Scientist: The site on this target, a DOMON-like domain-containing protein from Akkermansiaceae, mixes aromatic rings and small nonpolar residues with charged side chains and exposed loop backbone. How does a 68-residue minibinder cover the greasy parts while satisfying the polar ones?

The target sequence is: MTSIIQDPSRTSPQLIEKDWYGAPVAPPLAYSFALSRDELIFKASRQAPARIHPDAQPGRFQPELWRYDTAEFFIAAAEGGRYLEFNLCPNGAWWACAFDAARQAAAEPPPSGVSAAGQCSAEGWSCEAHLPLSELKRLGIDPCRCRLVATAILNTPEQIFLTTADSSDGEPDFHRPDTWPTAAVGA

The starting binder is: MYRRKFSQEELRKFVEHAASLEDDELREHFSELLENLDDMTAEEIEAEVEAFFARHPELSFYWRAFQF

Predicted starting complex, target first:
Amino acid sequence: MTSIIQDPSRTSPQLIEKDWYGAPVAPPLAYSFALSRDELIFKASRQAPARIHPDAQPGRFQPELWRYDTAEFFIAAAEGGRYLEFNLCPNGAWWACAFDAARQAAAEPPPSGVSAAGQCSAEGWSCEAHLPLSELKRLGIDPCRCRLVATAILNTPEQIFLTTADSSDGEPDFHRPDTWPTAAVGA
Amino acid sequence: MYRRKFSQEELRKFVEHAASLEDDELREHFSELLENLDDMTAEEIEAEVEAFFARHPELSFYWRAFQF
């Protein structure tokens, strides 16, 4: 169950401790989702060094983050095919794309007004992103009635894939909206 | 996400989606490709798709989002 907490000061991170195939991930990926009055807030961290996209600049939009360590989420309208993919580099670079159906990019541009930041060291990393709710609404997504999954791509040095989806059959493919649980929104 | 081989059925979904978009270059090219798709192998379809985006790199995010 993917949880969204309506008070950012009260969030506790959840952990992803196994990869796509069920193999242990140590240290785990930590993540959280929160709602403020006007933003969805995604945070991720891990107590290990990160492999960072060489062109990634904190706070900047950066394509192809998936080639390196990235924390991600997918948020879908409760019904229909519309969803947003959001990728967050441990240093705070980010990328997003709206979709009309699995892997079918929508014409609507990614969210405006995203702020993102991160800090990386040899001991670990933490990052966060703030997405305006008005932009999610423009894209047809209501976080109070959505399906939501956290994912990650880590390089250890082999690339591994982490997901909170209800199932992870076959080869890794995060774009499986039918496996994404309804978000639990709480106080 | 890693790139994998795509079946003809998967590529058909991409071509159908591209033909449905409002961009004139995408719509014209991919509507024509869709009409011929049953006579093409997956390799031929992928080659045609890649040739189009080589000529139109400003639109390539649609193909990259499908692949990755």

Colleague: We can judge each candidate against the template, meaning the best design so far. All structures and binding changes here are computed, not measured, and each outcome reflects how a structure prediction model rates the interface.

Scientist: Take the binder's Glu9 to Lys, in helix 1. The glutamate has no steady contact with the target.

Colleague: That is predicted to leave binding about the same, so the template stays. Lys9 finds no lasting partner either, although a salt bridge appears between the binder's Arg64 and the target's Glu64. The reversed charge probably sits too far from the target to matter.

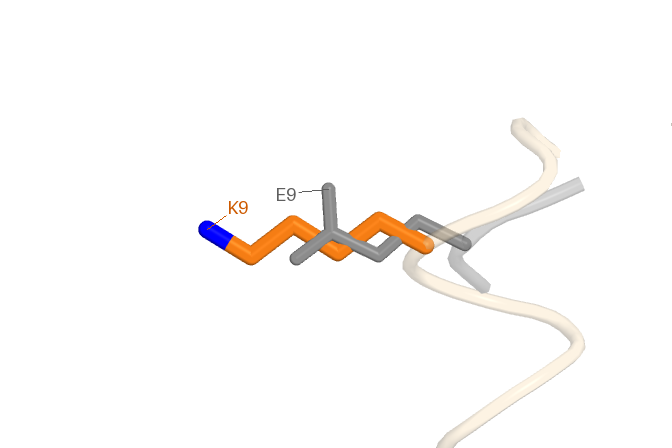
Glu9 to Lys, with no target residue near enough to draw; close-ups show the old side chain in gray, the new one in orange and target residues in blue. In every panel, a dashed line is a polar contact in that particular model; a bond that most other predictions lack is treated as absent in the text.

Scientist: What about Ala65 to Ile, in helix 4? The alanine rests against the target's Phe99.

Colleague: This candidate is predicted to bind more weakly and is set aside. The model cannot place it confidently, so there are no new contacts to read. A methyl group may be all that fits there, with branched isoleucine holding the helix off the surface.

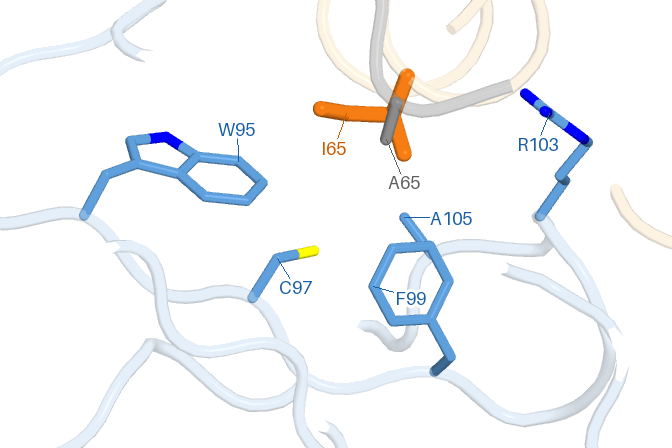
Ala65 to Ile, with the target's Trp95, Cys97, Phe99, Arg103 and Ala105.

Scientist: In helix 1, His17 lies against the target's Asp100 and Gln104, and hydrogen bonds to Gln104 and the backbone of Ala105. What does His17 to Thr do?

Colleague: The mutation is predicted to be harmful, and we keep histidine. No reliable binding pose emerges. Threonine can hydrogen bond too, but it is shorter and has no ring, so it probably cannot reach and cover that target loop in the same way.

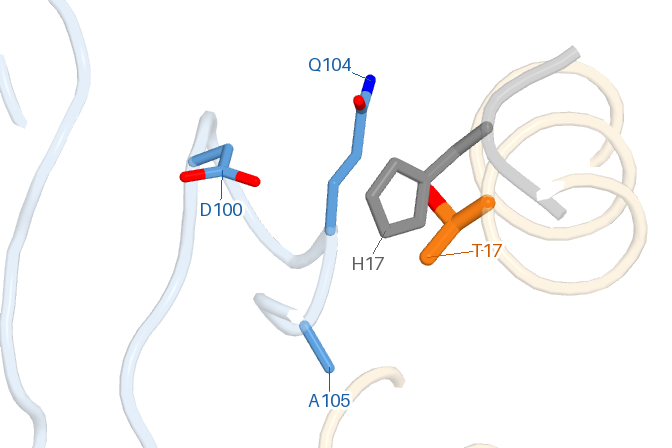
His17 to Thr, with the target's Asp100, Gln104 and Ala105.

Scientist: Suppose His17 to Val comes with Lys13 to Tyr. Lys13, one helical turn away, only grazes the target's Gln104.

Colleague: The pair is predicted to bind much more weakly, again without a trustworthy pose, and neither is kept. Valine's side chain cannot replace the histidine's hydrogen bonds, and tyrosine might crowd the loop, but their effects cannot be separated.

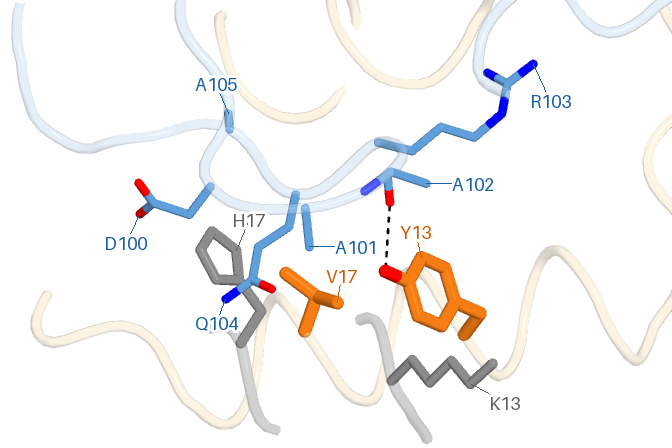
His17 to Val and Lys13 to Tyr, with the target's loop from Asp100 to Ala105.

Scientist: Phe66, in helix 4, leans on the target's Arg103 and hydrogen bonds to it through its own backbone. How does Phe66 to Trp fare?

Colleague: Weaker binding is predicted, so phenylalanine stays. The candidate's placement is uncertain. Tryptophan often pairs well with arginine, but here its larger ring may not fit without disturbing the backbone hydrogen bond.

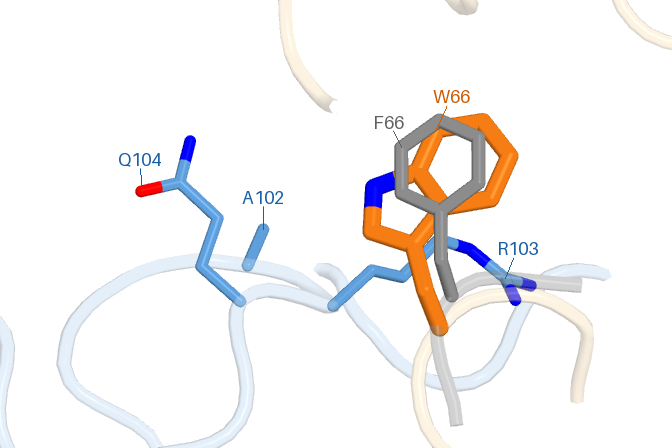
Phe66 to Trp, with the target's Ala102, Arg103 and Gln104.

Scientist: And Tyr2 to Phe, in the binder's N-terminal loop? The tyrosine packs against the target's Phe161.

Colleague: It is predicted to be harmless but no real gain, and the template is unchanged. Phe2 still meets Phe161, and its backbone hydrogen bonds to the target's Gln159. That suggests the ring makes the contact and the hydroxyl is dispensable.

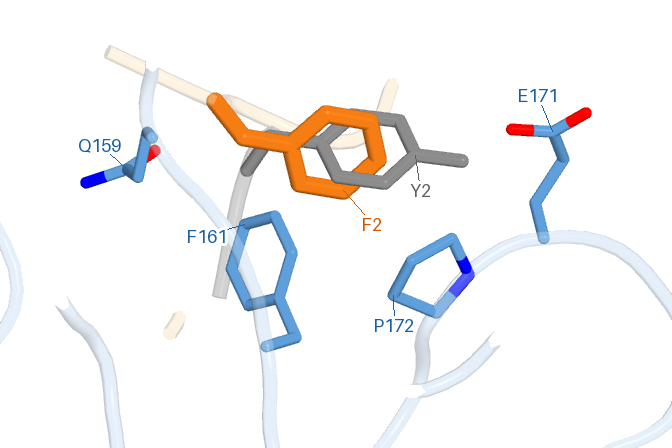
Tyr2 to Phe, with the target's Gln159, Phe161, Glu171 and Pro172.

Scientist: Consider His17 to Gln together with Phe68 to Tyr. His17 contacts the target loop as before, and Phe68, at the binder's C-terminus, sits against the target's Trp66.

Colleague: Together they are predicted to be very harmful, and both are dropped. The model settles on no dependable pose. Glutamine keeps hydrogen bonding groups but loses the ring, while tyrosine enlarges an already bulky residue. Either could be responsible, or both.

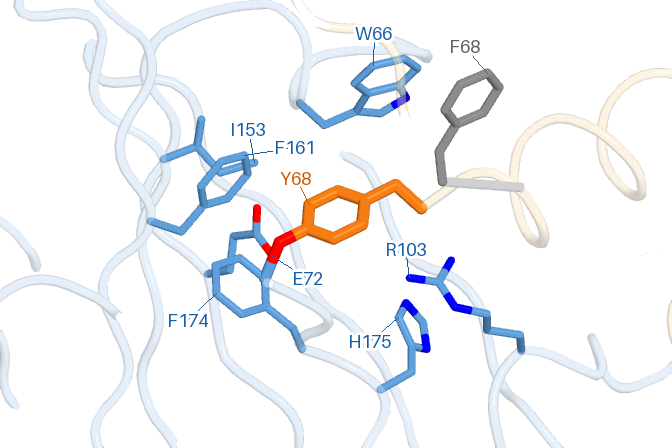
Phe68 to Tyr, with target residues including Trp66, Glu72, Arg103, Phe161 and His175.

Scientist: What about Arg3 to Pro with Leu21 to Gln? Both are in binder loops, and neither holds a steady target contact.

Colleague: This candidate is predicted to bind more tightly and becomes the template. Pro3 just brushes the target's Trp66, and Gln21 its Ala107, while the binder's Arg4 loses a salt bridge to the target's Asp173. Those contacts do not explain the gain. Proline might stiffen the loop and glutamine might suit an exposed spot, but neither can be credited alone.

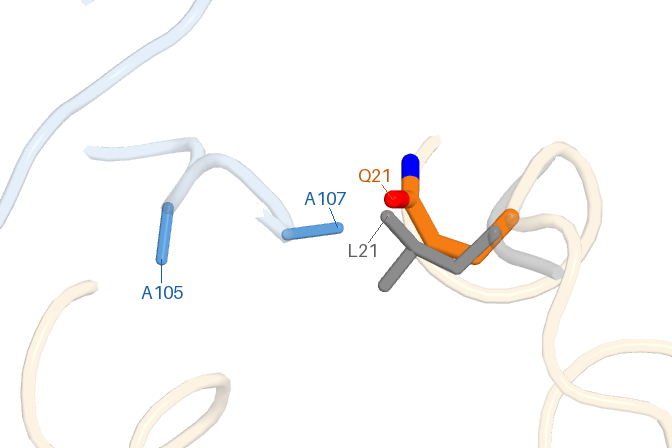
Leu21 to Gln, with the target's Ala105 and Ala107.

Scientist: On that template, what happens with Phe68 to Ser? The phenyl ring is still against the target's Trp66.

Colleague: Much tighter binding is predicted, and serine is carried forward. Ser68 hydrogen bonds to the target's Glu85 and His175, nestles against Trp95, and uses its backbone to bond with Arg103 and His175. A small hydroxyl side chain probably reaches a polar recess that the ring cannot use.

Elsewhere, the binder's Tyr2, Phe6 and Arg64 gain packing against the target's Gln159, Arg103 and Glu64, respectively. The binder's His17 loses its hydrogen bond to Gln104, and its Gln67 loses a backbone bond to Arg103, so neither bond seems essential.

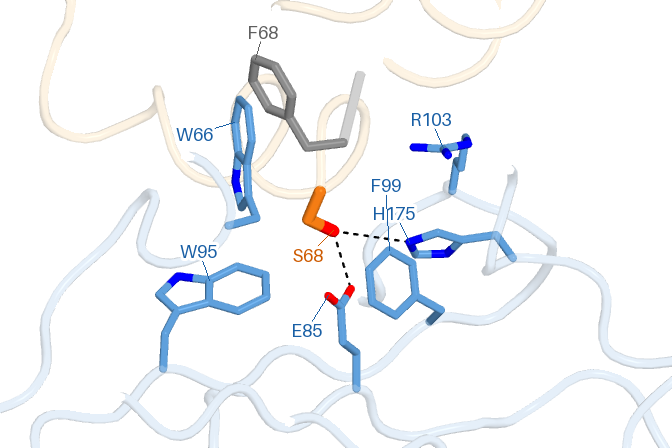
Phe68 to Ser, with the target's Trp66, Glu85, Trp95, Phe99, Arg103 and His175.

Scientist: Ala65 now touches the target's Trp95 and Cys97 as well as Phe99. How about Ala65 to Glu?

Colleague: That is predicted to weaken binding greatly, so alanine remains. No convincing pose is found. Glutamate would push both bulk and charge into a nonpolar patch. Since uncharged isoleucine also fares poorly, limited space is probably part of the reason.

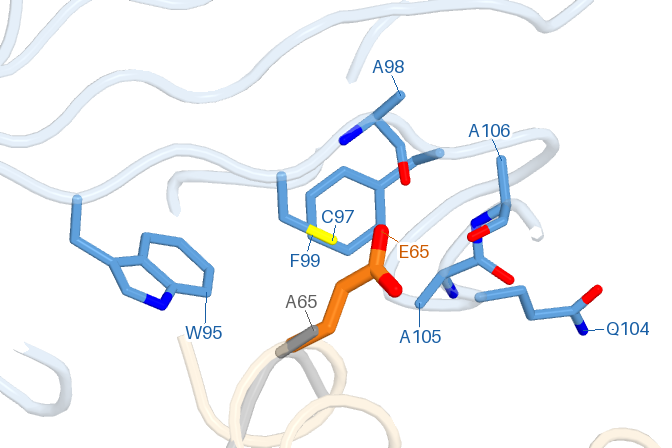
Ala65 to Glu, laid onto the earlier design's pose, with target residues including Trp95, Cys97 and Phe99.

Scientist: Take Phe6 to Leu with Ser68 to Ala. Phe6, in the N-terminal loop, lies on the target's Arg103, and Ser68 has its hydrogen bonds to Glu85, Arg103 and His175.

Colleague: The candidate is predicted to bind far more weakly and is not adopted. Leu6 has no steady contact. Ala68 keeps the packing on Trp95 and the backbone bond to His175, but loses the other hydrogen bonds.

The binder's N-terminal contacts also rearrange: Tyr2 leaves the target's Gln159 and Phe161 to bond with Arg103, while Pro3 meets Phe161 and Arg4 meets Glu171. The binder's Phe61 comes off Ala105. The missing hydroxyl and the missing ring are both plausible causes.

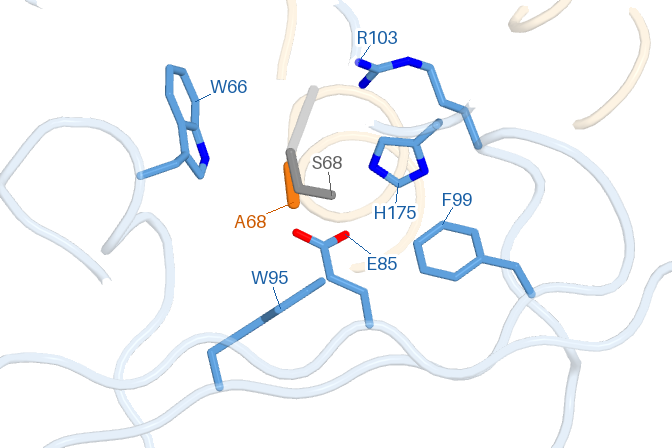
Ser68 to Ala, with the target's Trp66, Glu85, Trp95, Phe99, Arg103 and His175.

Scientist: And Ser68 to Leu by itself, starting from the same hydrogen bonded serine?

Colleague: It is predicted to be very harmful, and serine stays. Leu68 packs against the target's Trp66 and Trp95 and retains the backbone bond to Arg103, but the bonds to Glu85 and His175 vanish. The binder's Tyr2, Phe6 and Ala65 each lose a packing contact, though His17 regains its bond to Gln104. As with phenylalanine, nonpolar bulk seems a poor substitute for a small polar group here.

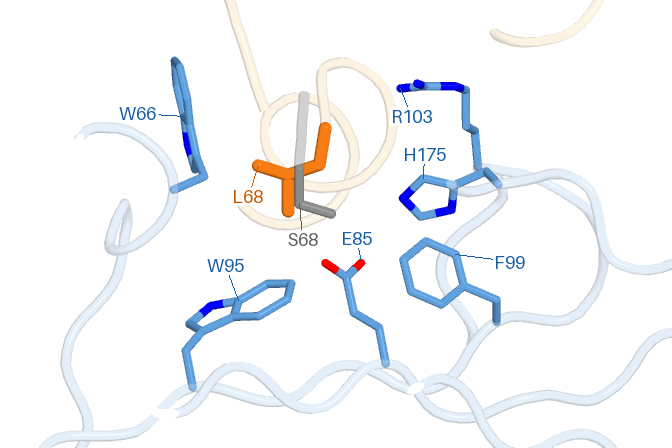
Ser68 to Leu, with the target's Trp66, Glu85, Trp95, Phe99, Arg103 and His175.

Scientist: Tyr62, in helix 4, covers the target's Ala105. What does Tyr62 to Trp give?

Colleague: The mutation is predicted to be helpful, making this the new template. Trp62 covers the same alanine, while the binder's Phe61 loses its contact with it. With no new partner, the contacts say little about why. The broader ring may simply shield this small nonpolar residue more fully.

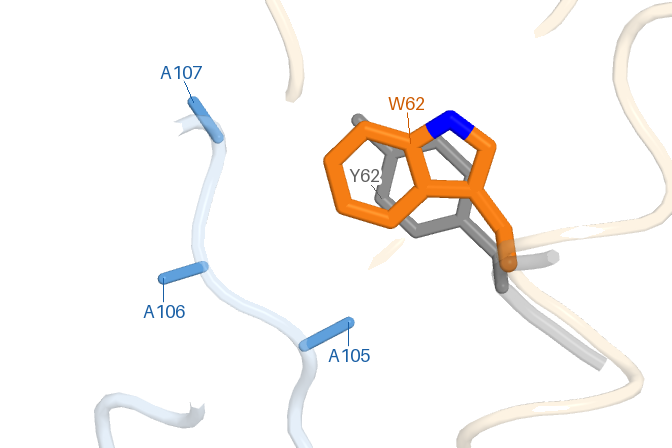
Tyr62 to Trp, with the target's Ala105, Ala106 and Ala107.

Scientist: What if Ala65 to Asn is paired with Phe66 to Asn? Ala65 sits on the target's Trp95, Cys97 and Phe99, and Phe66 packs and hydrogen bonds with Arg103.

Colleague: The prediction is much weaker binding, with no credible pose, so the template holds. One amide probably crowds the nonpolar patch, and the other replaces the ring against Arg103. Asparagine is also a poor helix former. How the loss divides between the two is unknown.

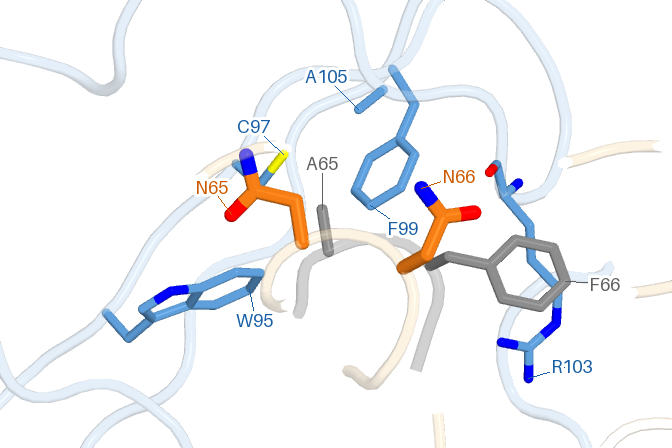
Ala65 to Asn and Phe66 to Asn, with the target's Trp95, Cys97, Phe99, Arg103 and Ala105.

Scientist: What about Lys13 to Pro, in helix 1, where lysine makes only glancing contact with the target's Gln104?

Colleague: This one is predicted to bind more weakly, and lysine is retained. Pro13 grazes Gln104 too, so the contacts offer no explanation. Proline lacks the backbone hydrogen a helix needs, and it may distort the segment that presents His17.

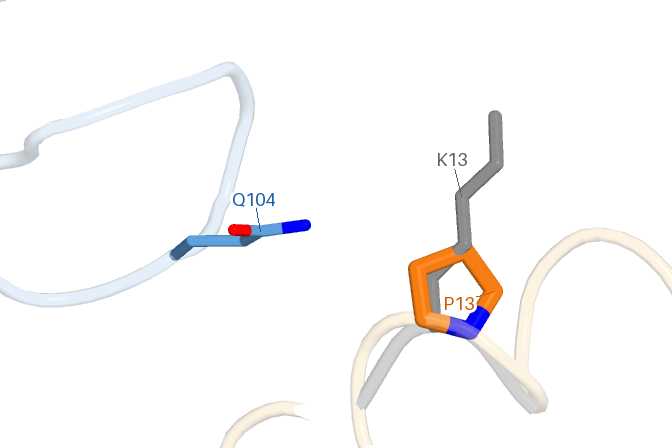
Lys13 to Pro, with the target's Gln104.

Scientist: Which design comes out best overall?

Colleague: The one carrying Arg3 to Pro, Leu21 to Gln, Phe68 to Ser and Tyr62 to Trp. It is predicted to bind much more tightly than the start, with a confidently modelled interface.

Its sequence is: MYPRKFSQEELRKFVEHAASQEDDELREHFSELLENLDDMTAEEIEAEVEAFFARHPELSFWWRAFQS

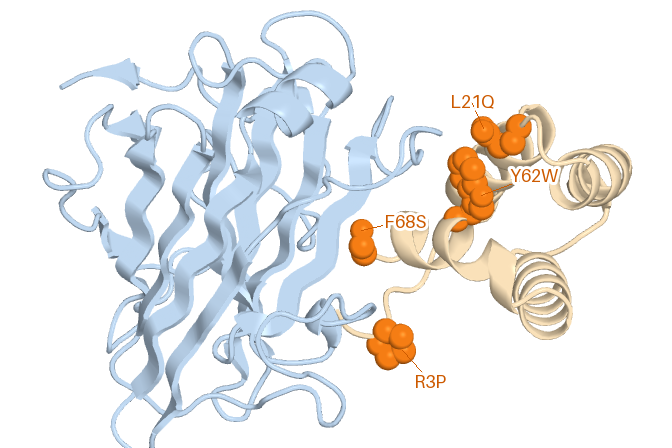
The whole final complex, with the target in pale blue, the binder in pale orange and the side chains that differ from the start as orange spheres.

Scientist: So what does this target want from a binder?

Colleague: The predictions favor an interface carried by helix 4 and the C-terminus. Binder position 68 suits a small polar side chain, with serine reaching the target's Glu85 and its backbone bonding to Arg103 and His175. Position 65 suits tiny, nonpolar alanine against Trp95, Cys97 and Phe99. Position 66 favors phenylalanine on Arg103, while position 62 benefits from tryptophan over Ala105.

Around that core, the binder's Phe61 covers the target's Trp95, Cys97 and Pro110, and Arg64 pairs with its Glu64, though neither is varied. The predictions also favor histidine at binder position 17, bonded to the backbone of Ala105, and accept tyrosine or phenylalanine at position 2. They argue against added bulk or charge at 65, a larger ring at 66, a large greasy side chain at 68, shortening His17, and proline within helix 1.